Engineer: The binder covers a largely helical surface of a DUF86 domain-containing protein from Planctomycetota, where nonpolar side chains lie among charged ones.

The target sequence is: MPRDRSDFKYVWDMLEAAKVVTSLTATKTLAEYEADIALRYAVERGVEIIGEAARGVSDDFREKHHNIPWSAIIATRHIIAHEYGDLQHDKLWRIATTHIPSLMTQLEAIIATNPPPRSN

The starting minibinder, 92 residues long, is: MFSAEDLLREYGISSEQFEELKEVMQPLLNPYYRARRRRRRRRRRIIRRVVRVASRFGLNPAQLALALALMGVDEEDVSEIIREFRRFRRRR

Computed backbone of the complex, before any changes:
């Protein structure tokens, strides 16, 4: 896959996952999130996908869009990896409800100026 | 804002703790040192020092992994350091 198209593909993957996370959490409380294992798994996977996709974005693209906190986004993958210890559900909840919607808005702006050719 | 500072604060890692861990990690962050992995004894000593500092701060494995990732430590080294950290903590 060409490098320039790969950057927008990764940004699109980040945006789609951010939309899912935001949608899943918008109507819920922390208590509901803590009680719903399926919701927790979906949010965990969504945040993980965002971090994995961010790692694929080129250095040139990251420099052009330095207002996006690439290193912090990438680092969230380690928060979710079960091999590092127990996941603190309230902390991931705060990331998902506070930071991911802001990231989604920034990613939408990038996509809006360079809409992907794919549809259907 | 979604930043390294926000993550550190959210996970209870002070700026002072982060900077001390980063200072101890500096030899392993150097690209020249990483390219020349002949000094396994020095690497092990640095890892033990990082683990002791993290323990002194009362960090858990997730907090240490986050701090290391924010410093740019690669995933293989993060995993190795966390394994050593868990061994150190199990002595209790």
């Amino acid at each position: 896959m060409p490098r320039d198209r790969s950057d927008f593909k990764y940004v699109w993957d980040m945006l789609e996952a951010a939309k899912v996370v935001t949608s899943l959490t918008a109507t819920k409380t922390l208590a509901e999130y803590e009680a719903d294992i399926a919701l927790r798994y979906a949010v965990e996977r969504g945040v993980e996908i965002i971090g994995e996709a961010a790692r694929g974005v080129s250095d040139d693209f990251r420099e052009k869009h330095h207002n996006i906190p690439w290193s912090a986004i990438i680092a969230t993958r380690h928060i979710i990896a079960h091999e590092y210890g127990d996941l603190q559900h309230d902390k991931l909840w705060r990331i998902a409800t506070t930071h991911i919607p802001s990231l989604m808005t920034q990613l939408e702006a990038i996509i809006a100026t360079n809409p992907p050719p794919r549809s259907n | 804002m979604f930043s390294a500072e926000d993550l550190l604060r959210e996970y209870g890692i002070s700026s002072e703790q982060f900077e001390e861990l980063k200072e101890v990690m500096q030899p392993l962050l150097n690209p020249y040192y990483r390219a020349r992995r002949r000094r396994r004894r020095r690497r092990r000593r640095i890892i033990r020092r990082v683990v002791r500092v993290a323990s002194r701060f009362g960090l858990n494995p997730a907090q240490l992994a986050l701090a290391l990732a924010l410093m740019g430590v690669d995933e293989e080294d993060v995993s190795e350091i966390i394994r050593e950290f868990r061994r150190f903590r199990r002595r209790r």

How do they fit together?

Analyst: The binder's N-terminal loop and first helix lie against target residues including Pro69, Ile95 and His99. Its fourth and fifth helices cover the stretch from the target's Ala75 to Tyr84 and reach Arg55. All structures and binding effects here are computed, not measured.

Engineer: Take the mutation F2H. The binder's Phe2, in the N-terminal loop, rests on the target's Pro69, Ile73, Thr76 and His99. What does histidine do there?

Analyst: Predicted binding is reduced, and the variant has no reliable placement on the target. A smaller, more polar ring probably suits this mostly nonpolar patch less well.

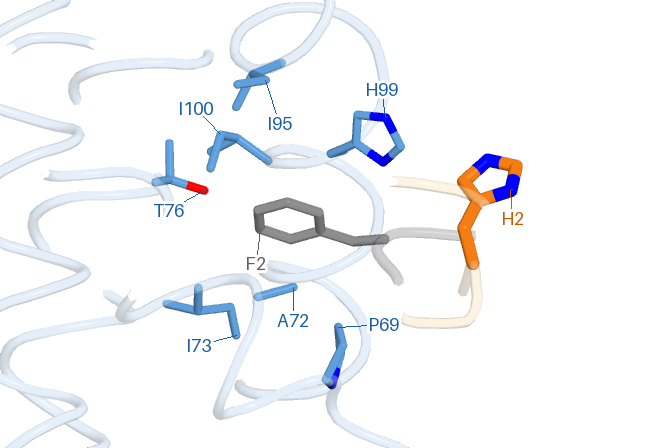
F2H, with the old side chain in gray, the new one in orange and target residues, including Pro69, Ile73, Thr76 and His99, in blue. The close-ups each come from a single predicted structure, whose polar contacts are dashed; a bond that most other predictions lack is treated as absent in the text.

Engineer: What about V24A with A69I? The binder's Val24, in helix 2, has no lasting target contact, while Ala69 in helix 4 touches the target's Ala75 and His78.

Analyst: The modelled interaction gets stronger, so this becomes the parent sequence. Ile69 keeps those contacts and adds the target's Ile74, while Ala24 stays out of the interface. Nearby, the binder's Ala62 and Ala65 leave the target's Tyr84, and Ala62 settles against Ile79 and Asp86. Extra nonpolar packing by Ile69 is a plausible cause, though the mutations are not separated.

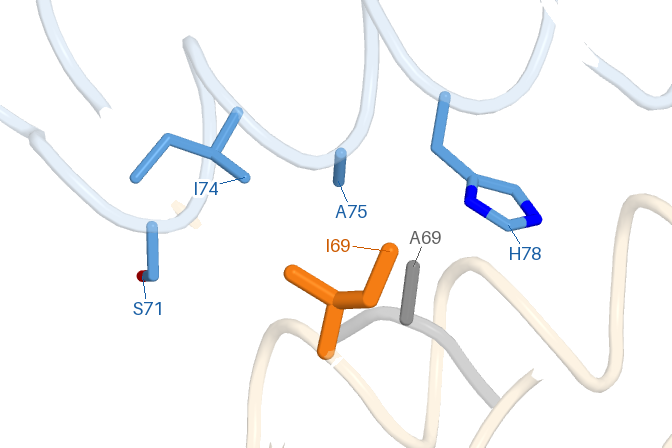
A69I beside the target's Ile74, Ala75 and His78.

Engineer: In binder helix 1, Glu10 forms a salt bridge with the target's Arg94 and a backbone hydrogen bond to Lys91. How does E10L fare?

Analyst: Predicted affinity rises, and Leu10 joins the parent sequence. It lies against the target's Lys91, Arg94 and Ile95, and the binder's Leu7 also gains contact with Ile95. Lysine and arginine have long hydrocarbon stems, and covering these and Ile95 seems worth more than the salt bridge.

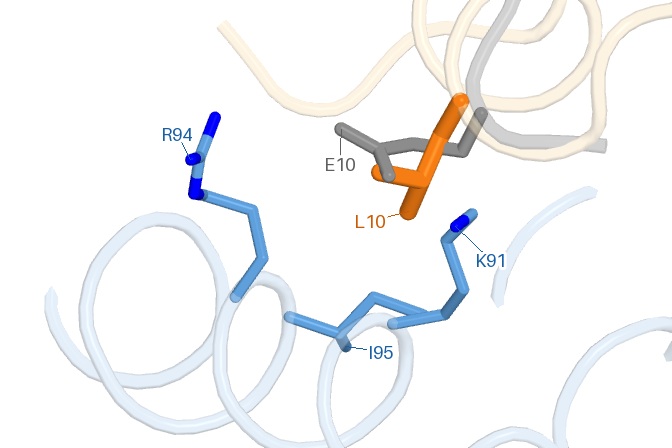
E10L with the target's Lys91, Arg94 and Ile95.

Engineer: And I69Q, where the binder's isoleucine meets the target's Ile74, Ala75 and His78?

Analyst: The modelled interaction gets much weaker, with no dependable binding arrangement. A polar amide is probably a poor partner for the target's Ile74 and Ala75.

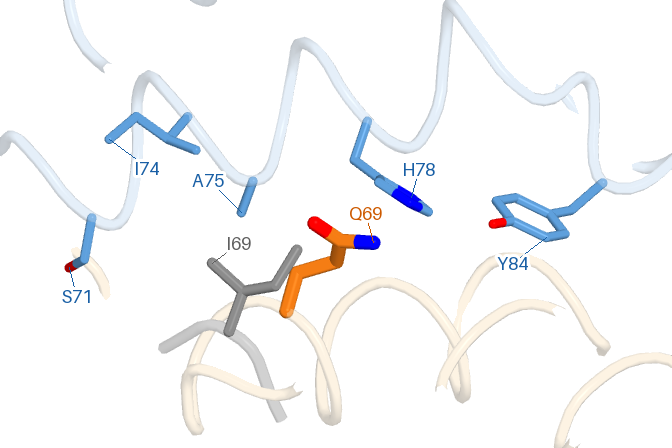
I69Q near the target's Ile74, Ala75 and His78.

Engineer: Pro61, in binder helix 4, only grazes the target's Glu83 and Asp86. What comes of P61A?

Analyst: Predicted binding is essentially unchanged, and the parent sequence keeps proline. Alanine skims the same residues just as lightly, suggesting that the ring contributes little.

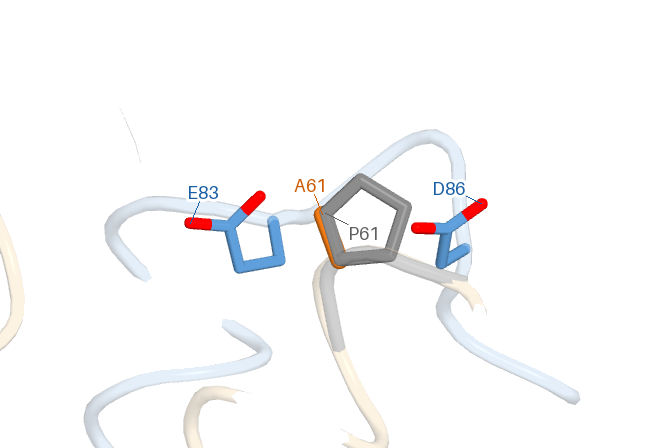
P61A beside the target's Glu83 and Asp86.

Engineer: Suppose P61A comes with R42I. Besides that glancing proline, this replaces an arginine in binder helix 3 that has no persistent target contact.

Analyst: Predicted affinity stays about level, and neither mutation is kept. Ile42 makes no lasting contact either. Ala61 now has a backbone hydrogen bond to the target's Asp86, without evident benefit.

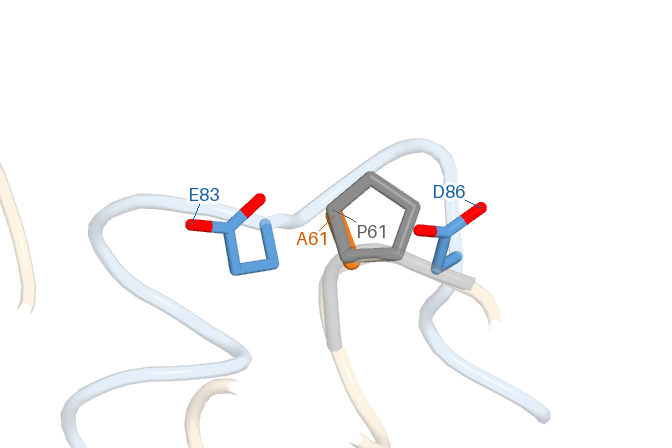
P61A, from the variant with R42I, with the target's Glu83 and Asp86.

Engineer: Glu75, in binder helix 5, forms salt bridges with the target's Arg55 and Arg77 and a hydrogen bond to His78. What happens with E75H?

Analyst: Predicted affinity falls sharply, and the binder's position becomes uncertain. Histidine lacks the negative charge that pairs with the arginines, which likely explains the loss.

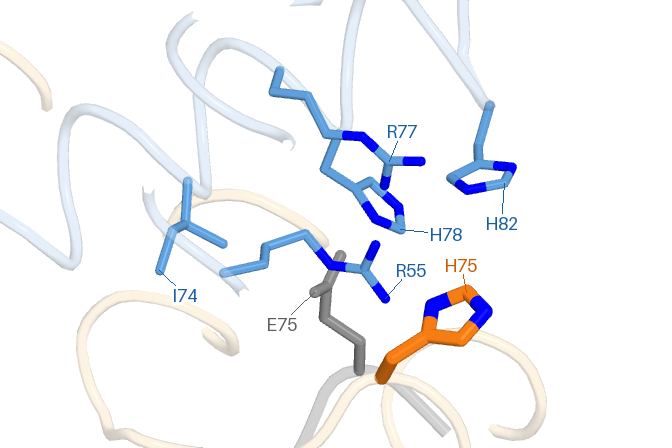
E75H laid onto the earlier design's pose, near the target's Arg55, Arg77 and His78.

Engineer: Consider P61D with I69E. The binder's Pro61 brushes the target's Glu83 and Asp86, and Ile69 sits on Ile74, Ala75 and His78.

Analyst: Predicted binding is greatly reduced. Asp61 touches the target's Tyr84, while Glu69 stays on Ala75 and hydrogen-bonds to His78 but loses Ile74. The binder's Ala62 also comes away from Glu83 and Asp86. Losing nonpolar packing at 69 would fit the glutamine result, but placing aspartate near acidic target residues could hurt too.

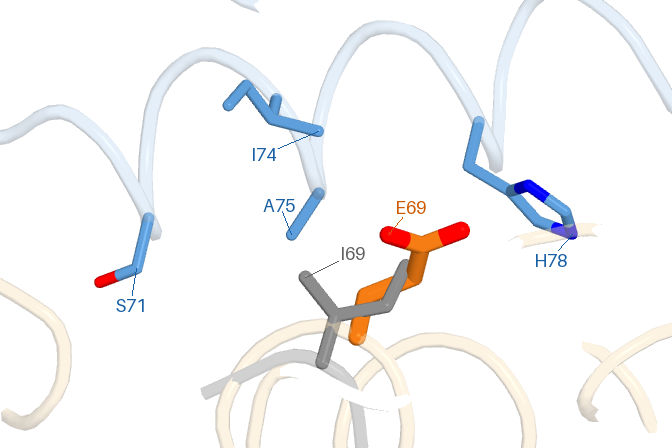
I69E, from the variant with P61D, with the target's Ile74, Ala75 and His78.

Engineer: How about E75Q, at the binder glutamate that engages the target's Arg55, Arg77 and His78?

Analyst: The modelled interaction gets far weaker, and no trustworthy complex emerges. Glutamine has nearly the same shape and can still form hydrogen bonds, so the missing charge is the likeliest cause.

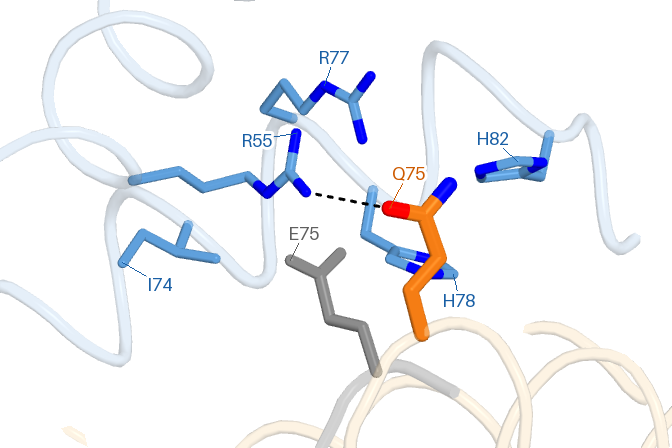
E75Q near the target's Arg55, Arg77 and His78.

Engineer: What do F2T and D6K do together? In the current parent sequence, Phe2 contacts the target's Pro69, Ala72, Ile73, Ile95 and His99, and Asp6 in helix 1 leans on His99.

Analyst: Predicted affinity falls a long way, leaving no clear binding position. Threonine probably cannot cover the patch as phenylalanine does, in keeping with F2H. The charge reversal at binder position 6 may also contribute, but its share is unknown.

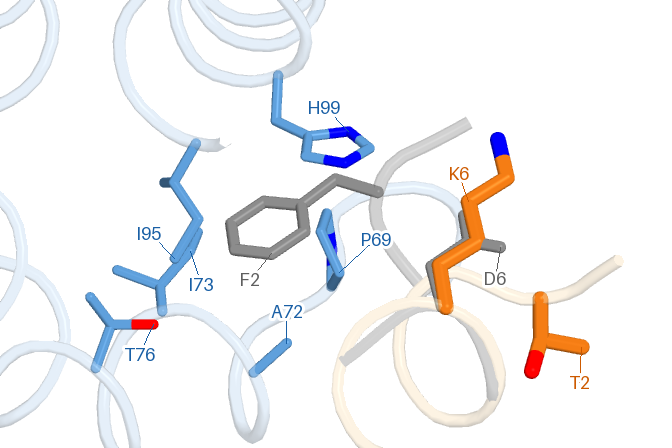
F2T and D6K laid onto the earlier design's pose, with the target's Pro69, Ala72, Ile73, Ile95 and His99.

Engineer: Now A65V with R86A. The binder's Ala65, in helix 4, lightly touches the target's His78 and Glu83, and Arg86 in helix 5 forms a salt bridge with Glu83.

Analyst: Predicted binding is heavily reduced, and the binder cannot be placed reliably. Alanine cannot make the salt bridge, and branched valine may crowd the interface or strain its helix. Either mutation could be responsible.

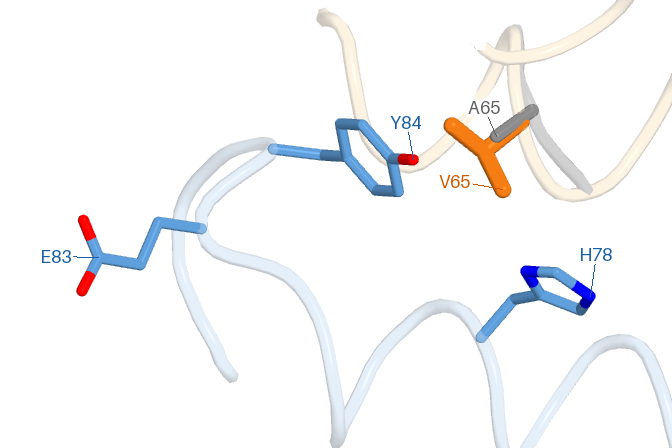
A65V, from the variant with R86A, near the target's His78, Glu83 and Tyr84.

Engineer: Tyr11, in binder helix 1, lies against the target's Ile79 and Lys91. What is the effect of Y11F?

Analyst: Predicted binding is improved, and Phe11 is carried into the parent sequence. The ring retains those contacts and adds the target's Leu87 and Ile95, although the binder's Leu66 loses touch with Ala75. Without the hydroxyl, the ring presumably sits more comfortably among these hydrophobic side chains.

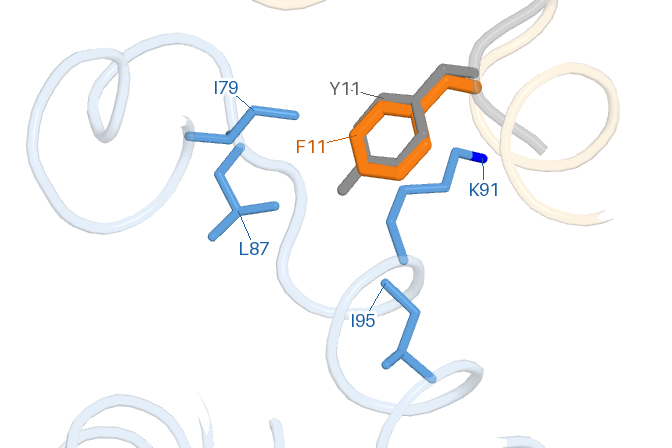
Y11F with the target's Ile79, Leu87, Lys91 and Ile95.

Engineer: A62T and L66I are both in binder helix 4. Ala62 nestles against the target's Ile79, Glu83 and Asp86, and Leu66 touches Ile79. How does the pair do?

Analyst: The modelled interaction gets much weaker. Both new residues still meet the target's Ile79, and Thr62 hydrogen-bonds to Asp86. However, the binder's Leu7 and Phe11 lose Ile95, and Phe11 also loses Leu87. Branching close to the helix backbone may disturb the neighbouring packing.

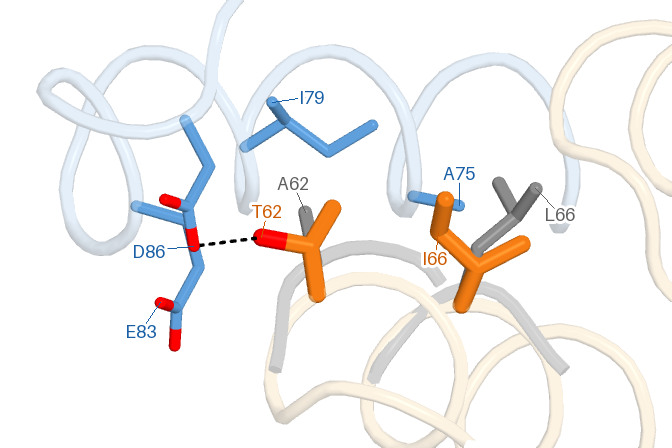
A62T and L66I with the target's Ala75, Ile79, Glu83 and Asp86.

Engineer: And A62T alone, replacing that alanine beside the target's Ile79, Glu83 and Asp86?

Analyst: Predicted affinity falls, though less than with the pair, implying that L66I adds a cost. Thr62 again hydrogen-bonds to the target's Asp86, and the binder's Phe11 again loses Ile95. The extra bulk seems to outweigh the new bond.

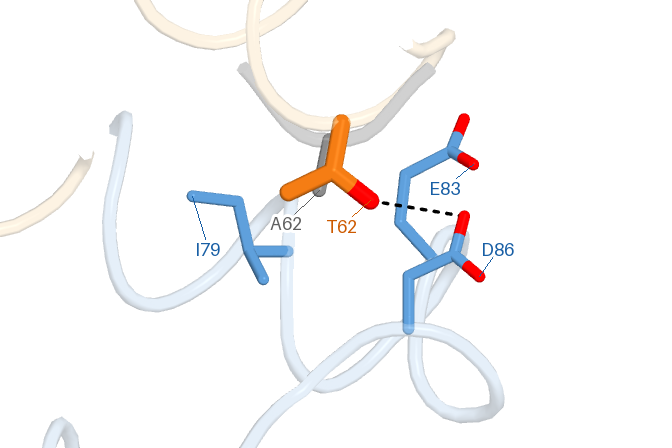
A62T beside the target's Ile79, Glu83 and Asp86.

Engineer: Ile82, in binder helix 5, has only slight contact with the target's Glu83. What about I82K?

Analyst: Predicted binding is about the same, so isoleucine stays. Lys82 forms a salt bridge with the target's Glu83 and a hydrogen bond to His78. These contacts do not explain the flat result, though the cost of taking charged groups out of water may offset them.

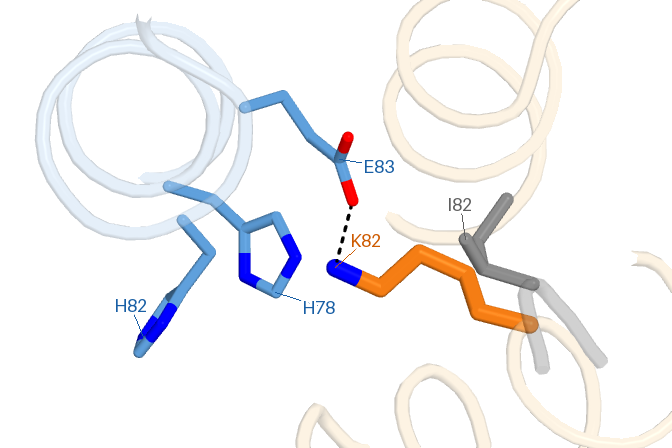
I82K with the target's His78, His82 and Glu83.

Engineer: Take E75Q with R86Q. The binder's Glu75 pairs with the target's Arg55 and Arg77 and bonds to His78, while Arg86 pairs with Glu83.

Analyst: Predicted affinity falls steeply, with no well-defined complex. Neither glutamine can form a salt bridge. E75Q alone has a similar effect on an earlier parent sequence, so this says little about Arg86.

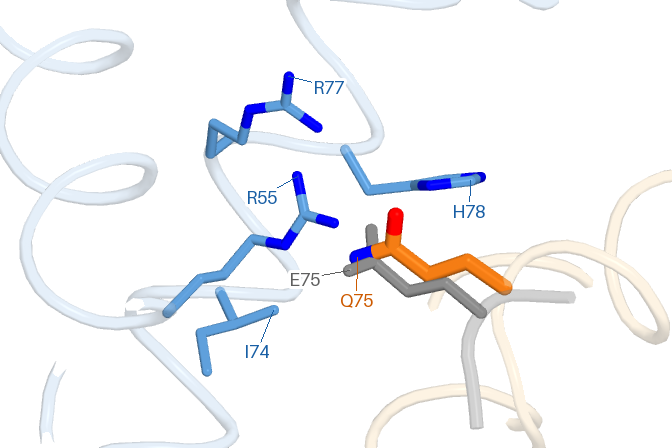
E75Q, from the variant with R86Q, near the target's Arg55, Arg77 and His78.

Engineer: What does A62I do, where the binder's alanine meets the target's Ile79, Glu83 and Asp86?

Analyst: The modelled interaction gets weaker. Ile62 keeps those contacts and reaches the target's Leu87, but the binder's Phe11 loses Ile79 and its Asn60 loses Asp86. As with threonine, a larger side chain appears to displace its neighbours.

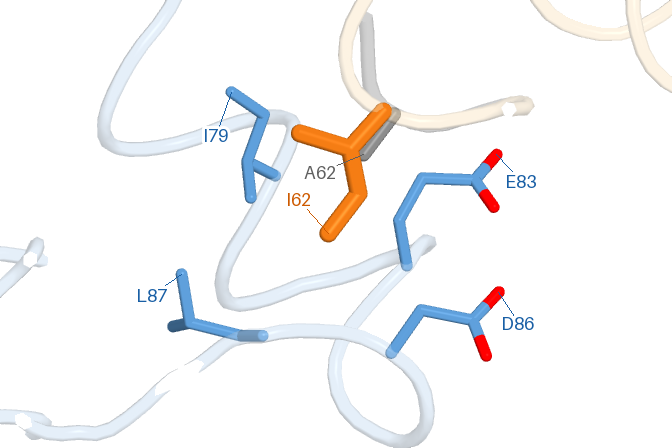
A62I with the target's Ile79, Glu83, Asp86 and Leu87.

Engineer: And A62N with E75Y? The binder's Ala62 adjoins the target's Ile79, Glu83 and Asp86, and Glu75 holds Arg55, Arg77 and His78.

Analyst: Predicted binding is greatly reduced, and the binder's placement is unresolved. Tyrosine removes the charge at 75 and asparagine adds bulk at 62. Both fit earlier losses, but their effects cannot be separated.

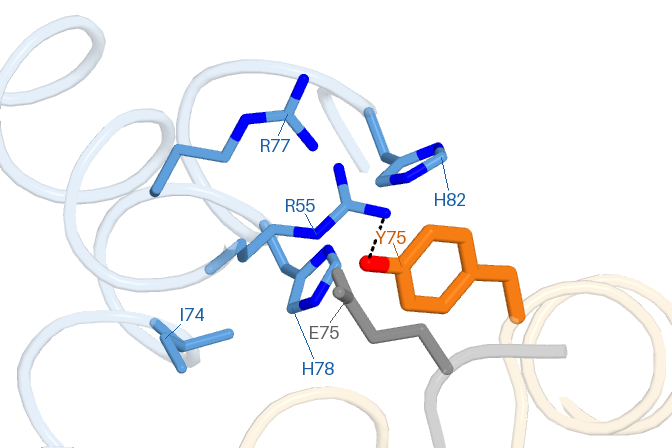
E75Y, from the variant with A62N, near the target's Arg55, Arg77 and His78.

Engineer: Which design comes out best overall?

Analyst: The one carrying E10L, Y11F, V24A and A69I. Its predicted binding is greatly improved over the start, and its interface is modelled with confidence.

Its sequence is: MFSAEDLLRLFGISSEQFEELKEAMQPLLNPYYRARRRRRRRRRRIIRRVVRVASRFGLNPAQLALALILMGVDEEDVSEIIREFRRFRRRR

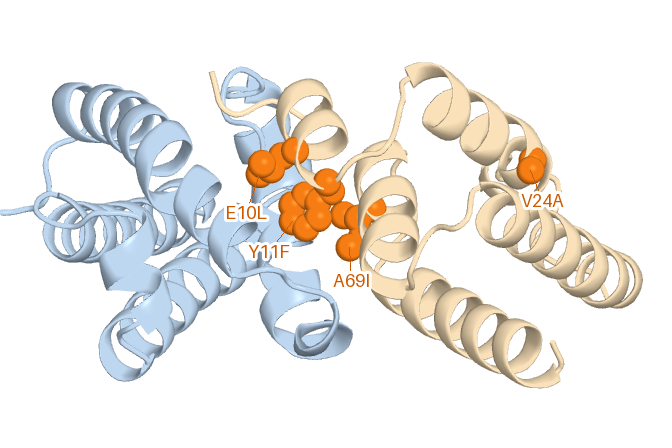
The whole final complex, with the target in pale blue, the binder in pale orange and side chains that differ from the start as orange spheres.

Engineer: So what does this target want from a binder?

Analyst: The predictions favor nonpolar packing together with a well-placed negative charge. On the binder, that means Phe2 over the target's Pro69 and Ile73, Leu10 along Lys91, Arg94 and Ile95, Phe11 among Ile79, Leu87 and Ile95, and Ile69 against Ala75 and His78. The charge comes from Glu75, facing the target's Arg55 and Arg77.

They also favor a small alanine at binder position 62 and leucine over isoleucine at 66. Keeping Ala65 and Arg86 is prudent, though neither is tested alone, while Ala61 and Lys82 are tolerated without gain. The changes to avoid are polar replacements at binder positions 2 and 69, added bulk at 62, and loss of the charge at 75.